# Mutating a minibinder against an HU family DNA-binding protein

The target is an HU family DNA-binding protein from Oscillospiraceae.

Target sequence: MGTDYLVKRVAERTDSSPEQVEKMMSALFDTIAEATQTERFIPLDSCLGSLVVKEKQDRRKEITFRPSGTLRKRLKNVAGNAKIAG

Starting binder sequence: SAEELLEPLRRMIDEAETPVERNVYTGMRNLTAKLITGEAETEEGRQATFIVPEGERREAIRNIILALIAITLHLNQ

Backbone model:
């Protein structure tokens, strides 16, 4: 439903089939997951942010998403520019 | 608008099938809302942190990325 919509939208923007998008995204997820075994800091994209990985006791992991300054600015602009103040 | 940006994330929470999926989408929605309003006063409040059970790391990562795709698709509209 929602996930299928996202795959279709990405496929549309990349002129790819939804099946191709799912395959590439699966490979991306596998790659990032593998990196979390050895890396504590994983940059995703300069416009999105990064993942920080900490080991917890009990063999659990703490994964933190840190938004980039660019993403934070874009989100702030959604509310601050046009809302009721104008 | 803020509501239009948060709506896809809320729908992803509502449709979540696993606890990890629901937790991740909820955290990402809450972070997004805080960044939109500017209410995050600390660096910790400007991040989303997830405690991931053993063996569910890949699912957590998948769900973080899917939430980011949803956010960016709507920011670009």
């Amino acid at each position: 439903m929602g996930t299928d919509y996202l795959v279709k939208r990405v496929a549309e923007r990349t002129d790819s089939s939804p099946e191709q998008v799912e395959k590439m995204m699966s490979a991306l997820f596998d790659t990032i997951a593998e990196a979390t075994q050895t890396e504590r800091f994983i940059p995703l994209d300069s416009c999105l942010g990064s993942l920080v990985v900490k080991e917890k006791q009990d063999r659990r992991k703490e994964i933190t998403f840190r938004p980039s300054g660019t993403l934070r600015k874009r989100l702030k602009n959604v509310a601050g520019n046009a809302k009721i103040a104008g | 608008s803020a509501e239009e940006l948060l709506e896809p994330l809320r729908r992803m929470i509502d449709e979540a099938e696993t606890p990890v999926e629901r937790n991740v989408y909820t955290g990402m929605r809450n972070l997004t809302a805080k960044l939109i309003t500017g209410e995050a006063e600390t660096e910790e409040g400007r991040q989303a942190t997830f405690i991931v059970p053993e063996g569910e790391r890949r699912e957590a990562i998948r769900n973080i990325i899917l939430a980011l795709i949803a956010i960016t698709l709507h920011l670009n509209q």

Every structure and every change in binding described here is a computer prediction, not a measurement.

## 1. L68E

L68E is a much poorer predicted binder than the starting sequence, which remains the working design. In the binder's third helix, Leu68 rests against the target's Phe65. Glutamate keeps that contact and also reaches the target's Leu48, but this puts a charge between hydrophobic side chains. The likely cost is pulling a carboxylate away from water with no partner to compensate.

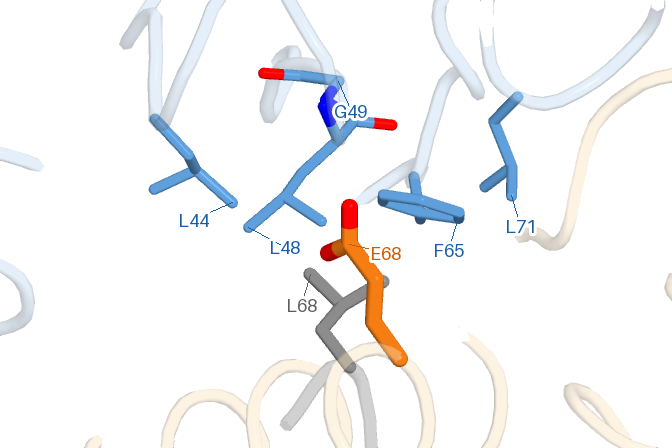
L68E beside the target's Leu44, Leu48, Phe65 and Leu71, with the old side chain gray, the new one orange and target residues blue. Throughout, dashed lines are the polar contacts of just the one model drawn; the discussion ignores those that don't recur across predictions.

## 2. R58Q/L66K/L75V

R58Q/L66K/L75V gives a poorer predicted binder and is set aside. All three mutations lie in the binder's third helix. Gln58 lacks arginine's salt bridge to the target's Asp30, and Lys66 brings a charge next to the target's Leu6 and Phe29. Val75 loses the backbone hydrogen bond to the target's Arg74, along with contact with the target's own Leu75. Any of these could contribute.

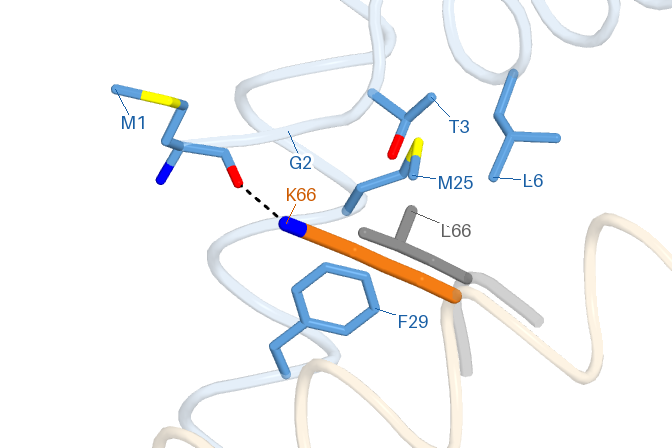
L66K with the target's Thr3, Leu6, Met25 and Phe29.

## 3. I51V/R57T/R58Y

With I51V/R57T/R58Y, predicted binding is about the same, so the working design stands. On the binder's strand, Val51 keeps the target's Arg60 but no longer reaches Glu62. In the third helix, Thr57 gives up hydrogen bonds to the target's Ala33 and Thr36, while removing a positive charge near its Lys61. Tyr58 trades the salt bridge for contact with the target's Phe29 and Asp30. Gains and losses may be cancelling.

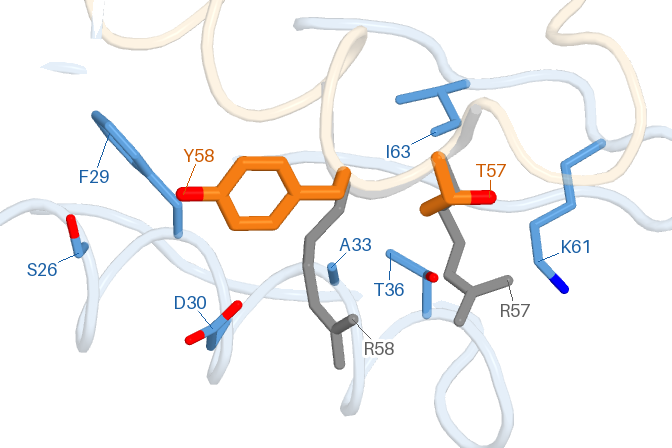
R57T and R58Y among the target's Phe29, Asp30, Ala33, Thr36 and Lys61.

## 4. P8R/Y25L/V52Y

P8R/Y25L/V52Y is a better predicted binder and becomes the working design. In the binder's first helix, Arg8 meets the target's Tyr5, where proline had no lasting contact. Leu25, in the second helix, drops a marginal contact with the target's Thr3.

On the binder's strand, Tyr52 preserves the backbone hydrogen bond to the target's Lys61 and spreads across Lys61, Glu62 and Ile63, where valine's side chain touched only Ile63. The added coverage plausibly helps, though no single mutation can be given the credit.

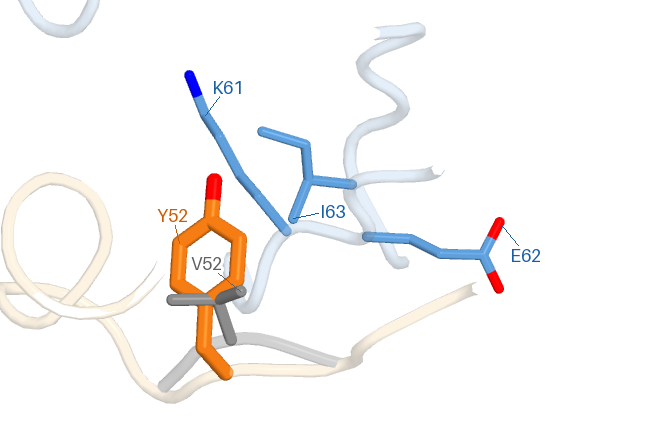
V52Y alongside the target's Lys61, Glu62 and Ile63.

## 5. A48V

A48V makes no real difference to predicted binding and is not kept. The binder's Ala48 pairs with the target's Phe65 through a backbone hydrogen bond, and valine does the same. Since that bond needs no side chain, there seems to be room for either residue. A new salt bridge between the binder's Glu43 and the target's Arg66 brings no evident gain.

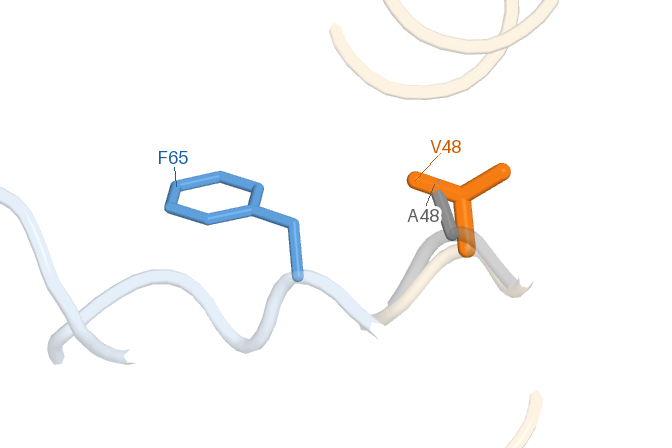
A48V next to the target's Phe65.

## 6. R58M

A poorer predicted binder results from R58M, so arginine stays. In the working design, the binder's Arg58 hydrogen-bonds to the target's Ser26, forms a salt bridge with Asp30 and lies against Phe29 and Ala33. Methionine covers much the same surface but makes none of those polar bonds. This lone mutation suggests the charged tip is useful, although mutant 3 shows that its loss can be absorbed in another combination.

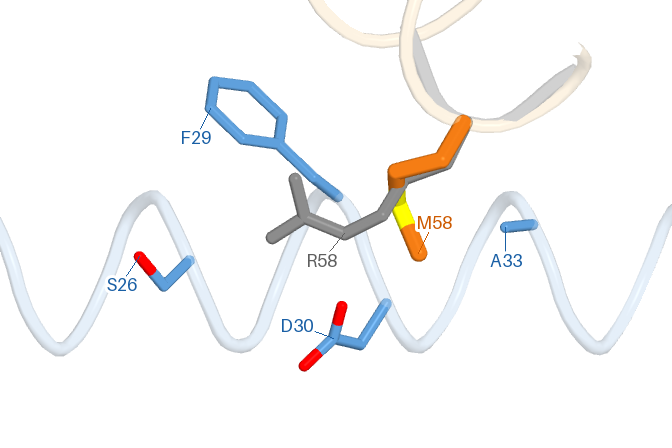
R58M with the target's Ser26, Phe29, Asp30 and Ala33.

## 7. E54L/L73R/L75G

E54L/L73R/L75G is dropped as a much poorer predicted binder. At the start of the binder's third helix, Leu54 is as peripheral as the glutamate it replaces. At the far end, Arg73 abandons leucine's contacts with the target's Leu6 and Arg9 and sits near its Arg13, where repulsion is likely. Gly75 only grazes the target, losing the hydrogen bond to Arg74 and leucine's packing. Together, these changes probably loosen the helix's end.

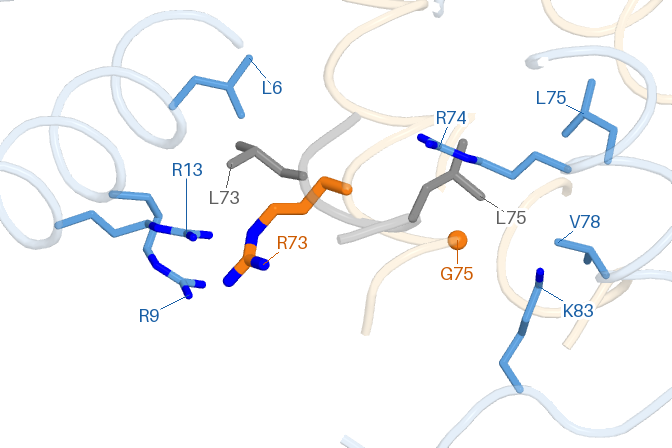
L73R and L75G near the target's Leu6, Arg9, Arg13, Arg74 and Leu75.

## 8. T72L

As a predicted binder, T72L is level with the working design, which is retained. Thr72, in the binder's third helix, only brushes the target's Leu48, while leucine settles against it. The pairing is chemically sensible, and the contacts do not explain why it brings no benefit.

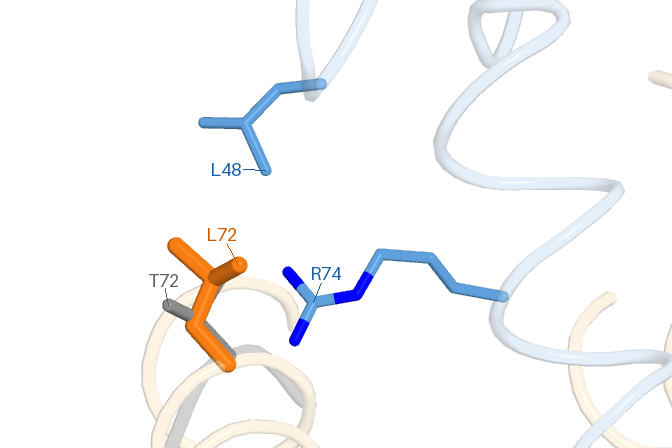
T72L beside the target's Leu48 and Arg74.

## 9. T49Y/F50Y/R58T

T49Y/F50Y/R58T makes a far poorer predicted binder and is discarded. On the binder's strand, Tyr49 loses threonine's hydrogen bond to the target's Thr64. The backbone bonds from binder positions 48 and 50 to the target's Phe65 and Ile63 also disappear. In the third helix, Thr58 retains only the target's Ala33. Disrupted strand pairing is a likely cause, perhaps compounded by losing arginine's polar bonds.

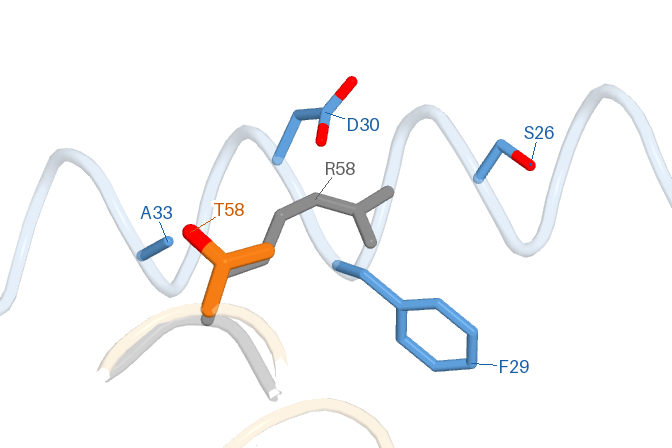
R58T with the target's Ser26, Phe29, Asp30 and Ala33.

## 10. R8K/L35M/L68G

The R8K/L35M/L68G mutant is a poorer predicted binder and goes no further. The binder's Lys8 does not hold arginine's contact with the target's Tyr5. Met35, in the second helix, keeps all of leucine's partners: the target's Pro67, Arg72 and Leu75. Gly68 has no side chain to offer the target's Phe65 and may also destabilize its own helix. As in mutant 1, the result fits a preference for leucine at 68, though here the cause is not isolated.

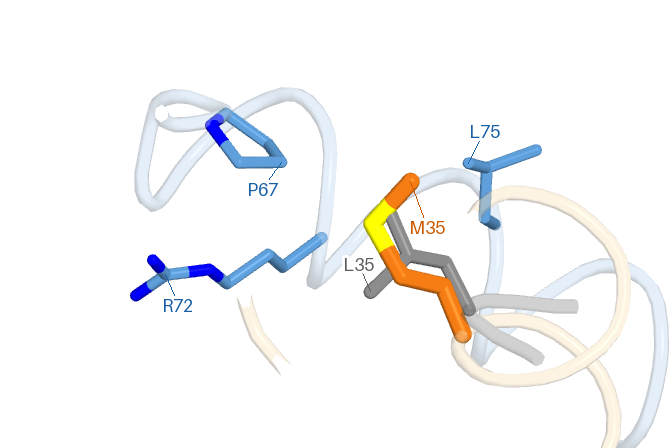
L35M against the target's Pro67, Arg72 and Leu75.

## 11. M12I/L35F/R62Q

M12I/L35F/R62Q is also a poorer predicted binder, leaving the working design unchanged. In the binder's first helix, Ile12 touches the target's Met1 instead of Leu6. The binder's Phe35 still meets the target's Pro67, Arg72 and Leu75, and Gln62, in the third helix, still meets its Phe29. Leaving Leu6 or fitting a bulkier ring at 35 might matter, but the contacts give no clear explanation.

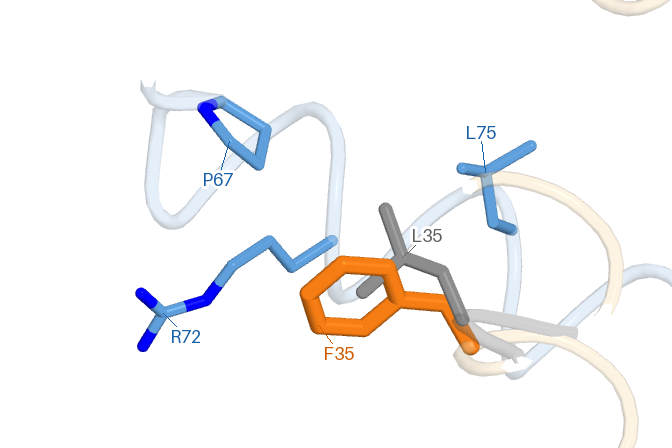
L35F against the target's Pro67, Arg72 and Leu75.

## 12. R58F/I69Y/N76T

R58F/I69Y/N76T yields a much poorer predicted binder and is not carried forward. All three sites are in the binder's third helix. Phe58 touches only the target's Ala33, with no bonds to Ser26 or Asp30. Tyr69 adds the target's Leu28 to isoleucine's partners, Leu6 and Met25, but may crowd that hydrophobic patch. Thr76 hydrogen-bonds to the target's Arg13 instead of Arg74. How the loss divides among them is unclear.

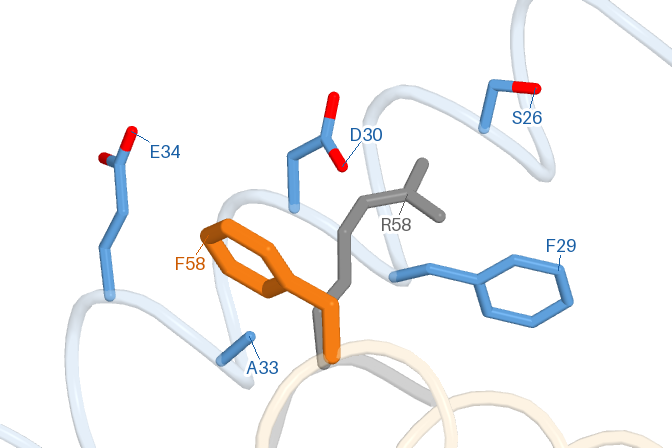
R58F with the target's Ser26, Phe29, Asp30 and Ala33.

## 13. F50N/R57K/I65V

F50N/R57K/I65V is a far poorer predicted binder, and the working design holds. On the binder's strand, Asn50 loses both the backbone bond and the packing with the target's Ile63. In the third helix, Lys57 lacks arginine's hydrogen bond to the target's Thr36, and the shorter Val65 keeps the target's Phe29 but not Ile32 or Leu44. The whole binder shifts, perhaps because strand pairing and hydrophobic packing weaken together.

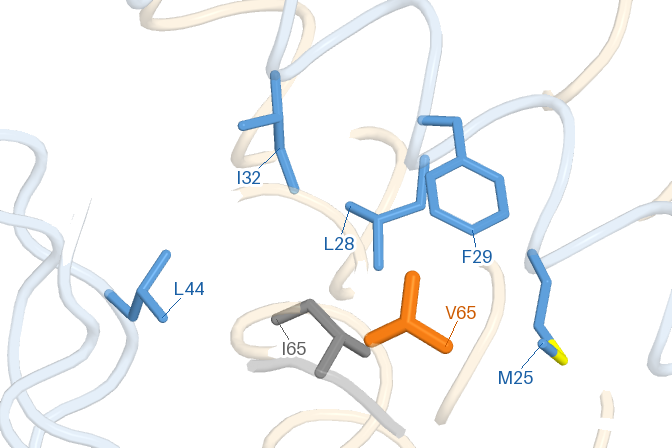
I65V among the target's Met25, Leu28, Phe29, Ile32 and Leu44.

## 14. R57I

R57I is a better predicted binder and takes over as the working design. The binder's Arg57 hydrogen-bonds to the target's Thr36 but holds a positive charge close to its Lys61. Isoleucine gives up that bond and rests against the lysine. The binder's Glu54 now forms a salt bridge with the same lysine and a backbone bond to the target's Arg59.

Relief of repulsion probably contributes, which would fit the neutral Thr57 being tolerated in mutant 3. The gain comes even though the binder's Tyr52 loses its packing with the target's Lys61 and Glu62.

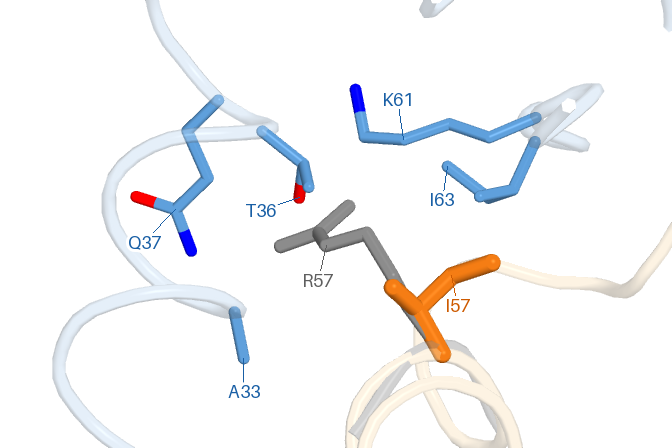
R57I near the target's Ala33, Thr36, Lys61 and Ile63.

## 15. E15A

E15A is neither a better nor a poorer predicted binder, so glutamate remains. In the binder's first helix, Glu15 makes only glancing contact with the target's Gly2, and alanine makes no lasting contact. This side chain appears to contribute little to the interface.

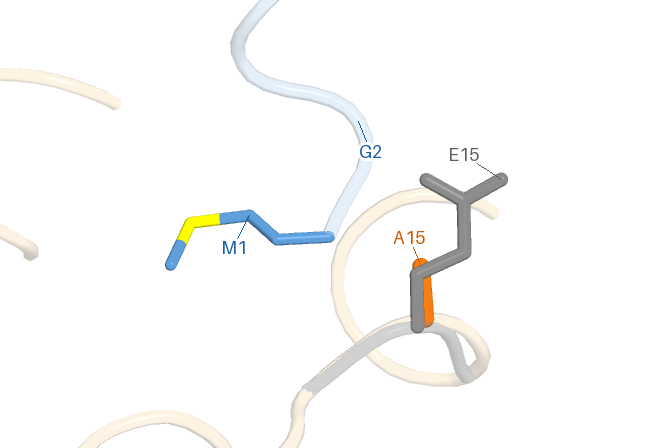
E15A near the target's Met1 and Gly2.

## 16. E21V/I64Y/L66I

Combining E21V/I64Y/L66I produces a much poorer predicted binder, which is set aside. Position 21, in the binder's second helix, stays off the target. In the third helix, Tyr64 leaves the target's Leu51 for Ile63 and Phe65, hydrogen-bonding to the Ile63 backbone, while Ile66 loses the target's Phe29. The salt bridge from the binder's Glu54 to the target's Lys61 goes too. The new shapes may fit less well, despite the added hydrogen bond.

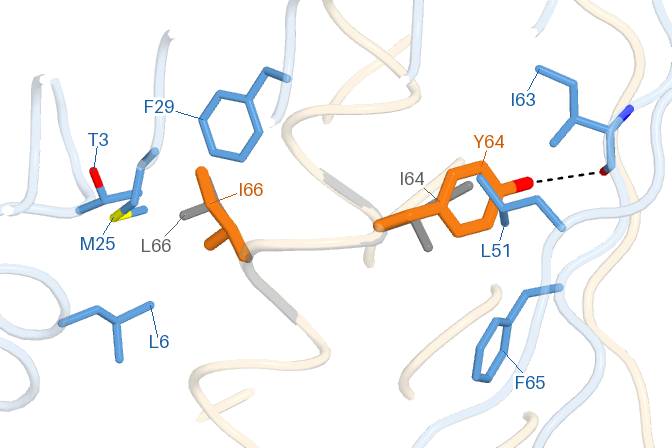
L66I and I64Y with the target's Leu6, Phe29, Leu51, Ile63 and Phe65.

## 17. E17D/M28R/I36M

E17D/M28R/I36M is a far poorer predicted binder and is not adopted. In a binder loop, the shorter Asp17 loses glutamate's hydrogen bond to the target's Met1 backbone. In the second helix, Arg28 gives up methionine's contact with the target's Phe65. Met36 only skims the target's Leu75, where isoleucine lay against both Leu75 and Ala79. Losing this hydrophobic packing probably accounts for part of the decline.

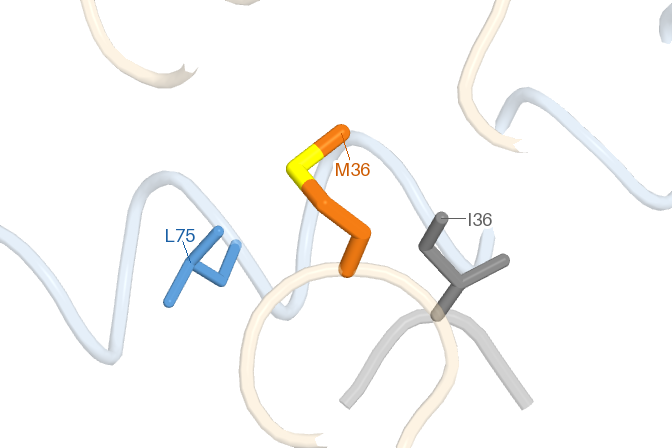
I36M near the target's Leu75, with the old binder laid onto the new pose.

## 18. N23R

N23R leaves predicted binding essentially unchanged and is not kept. Neither asparagine nor arginine at this site in the binder's second helix makes lasting contact with the target, which probably explains why the added charge matters so little.

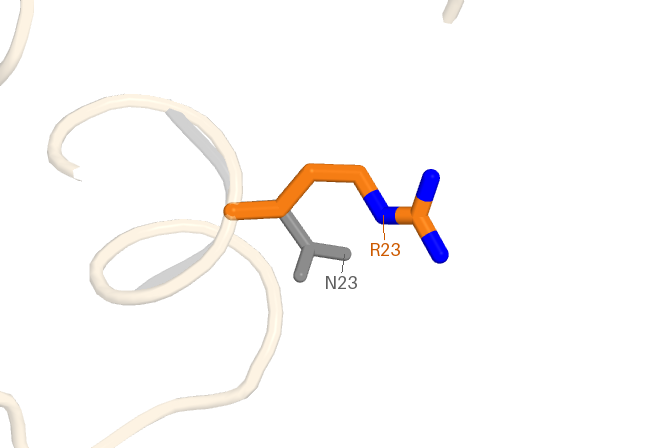
N23R, with no target residue close enough to be drawn.

## The final design

The best design overall is mutant 14, carrying P8R/Y25L/V52Y/R57I. It is a much better predicted binder than the starting sequence, and its interface is modelled with confidence.

Final binder sequence: SAEELLERLRRMIDEAETPVERNVLTGMRNLTAKLITGEAETEEGRQATFIYPEGEIREAIRNIILALIAITLHLNQ

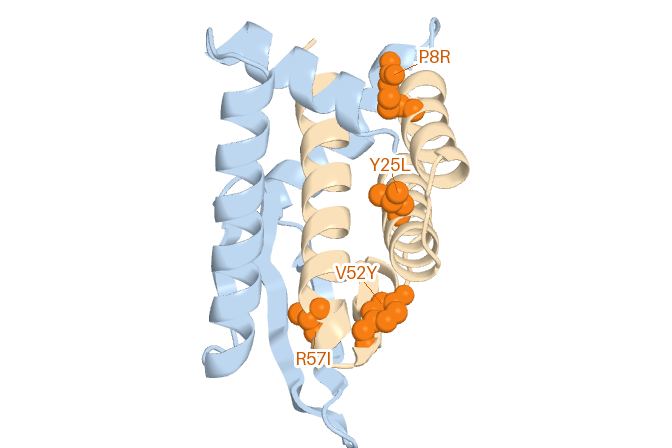
The final complex, with the target pale blue, the binder pale orange and side chains that differ from the start as orange spheres.

## What this target wants from a binder

The predictions favor a hydrophobic core, with the binder's Met28, Leu31 and Leu68 around the target's Phe65, and its Leu35 and Ile36 against the target's Leu75. The binder's Ile61, Ile64, Ile65, Leu66, Ile69 and Leu73 cover the target's Leu6, Met25, Phe29, Ile32, Leu44 and Leu51. Medium-sized nonpolar side chains appear to suit these sites, though most of the evidence comes from combined mutations.

They also favor an intact strand, with binder positions 48, 50 and 52 bonded to the backbone of the target's Phe65, Ile63 and Lys61. Near that lysine, the binder does well with an uncharged Ile57 and an acidic Glu54. Arginine is favored at binder position 58, facing the target's Ser26 and Asp30, while the binder's Leu75 and Asn76 engage the target's Arg74. Arg8, Leu25 and Tyr52 are favored in the binder as a group.

The predictions argue against burying a charge at binder position 68, placing positive side chains beside the target's Lys61 or Arg13, shrinking core residues and disturbing the strand pairing. The changes tried at binder positions 15, 23, 48 and 72 offer little either way.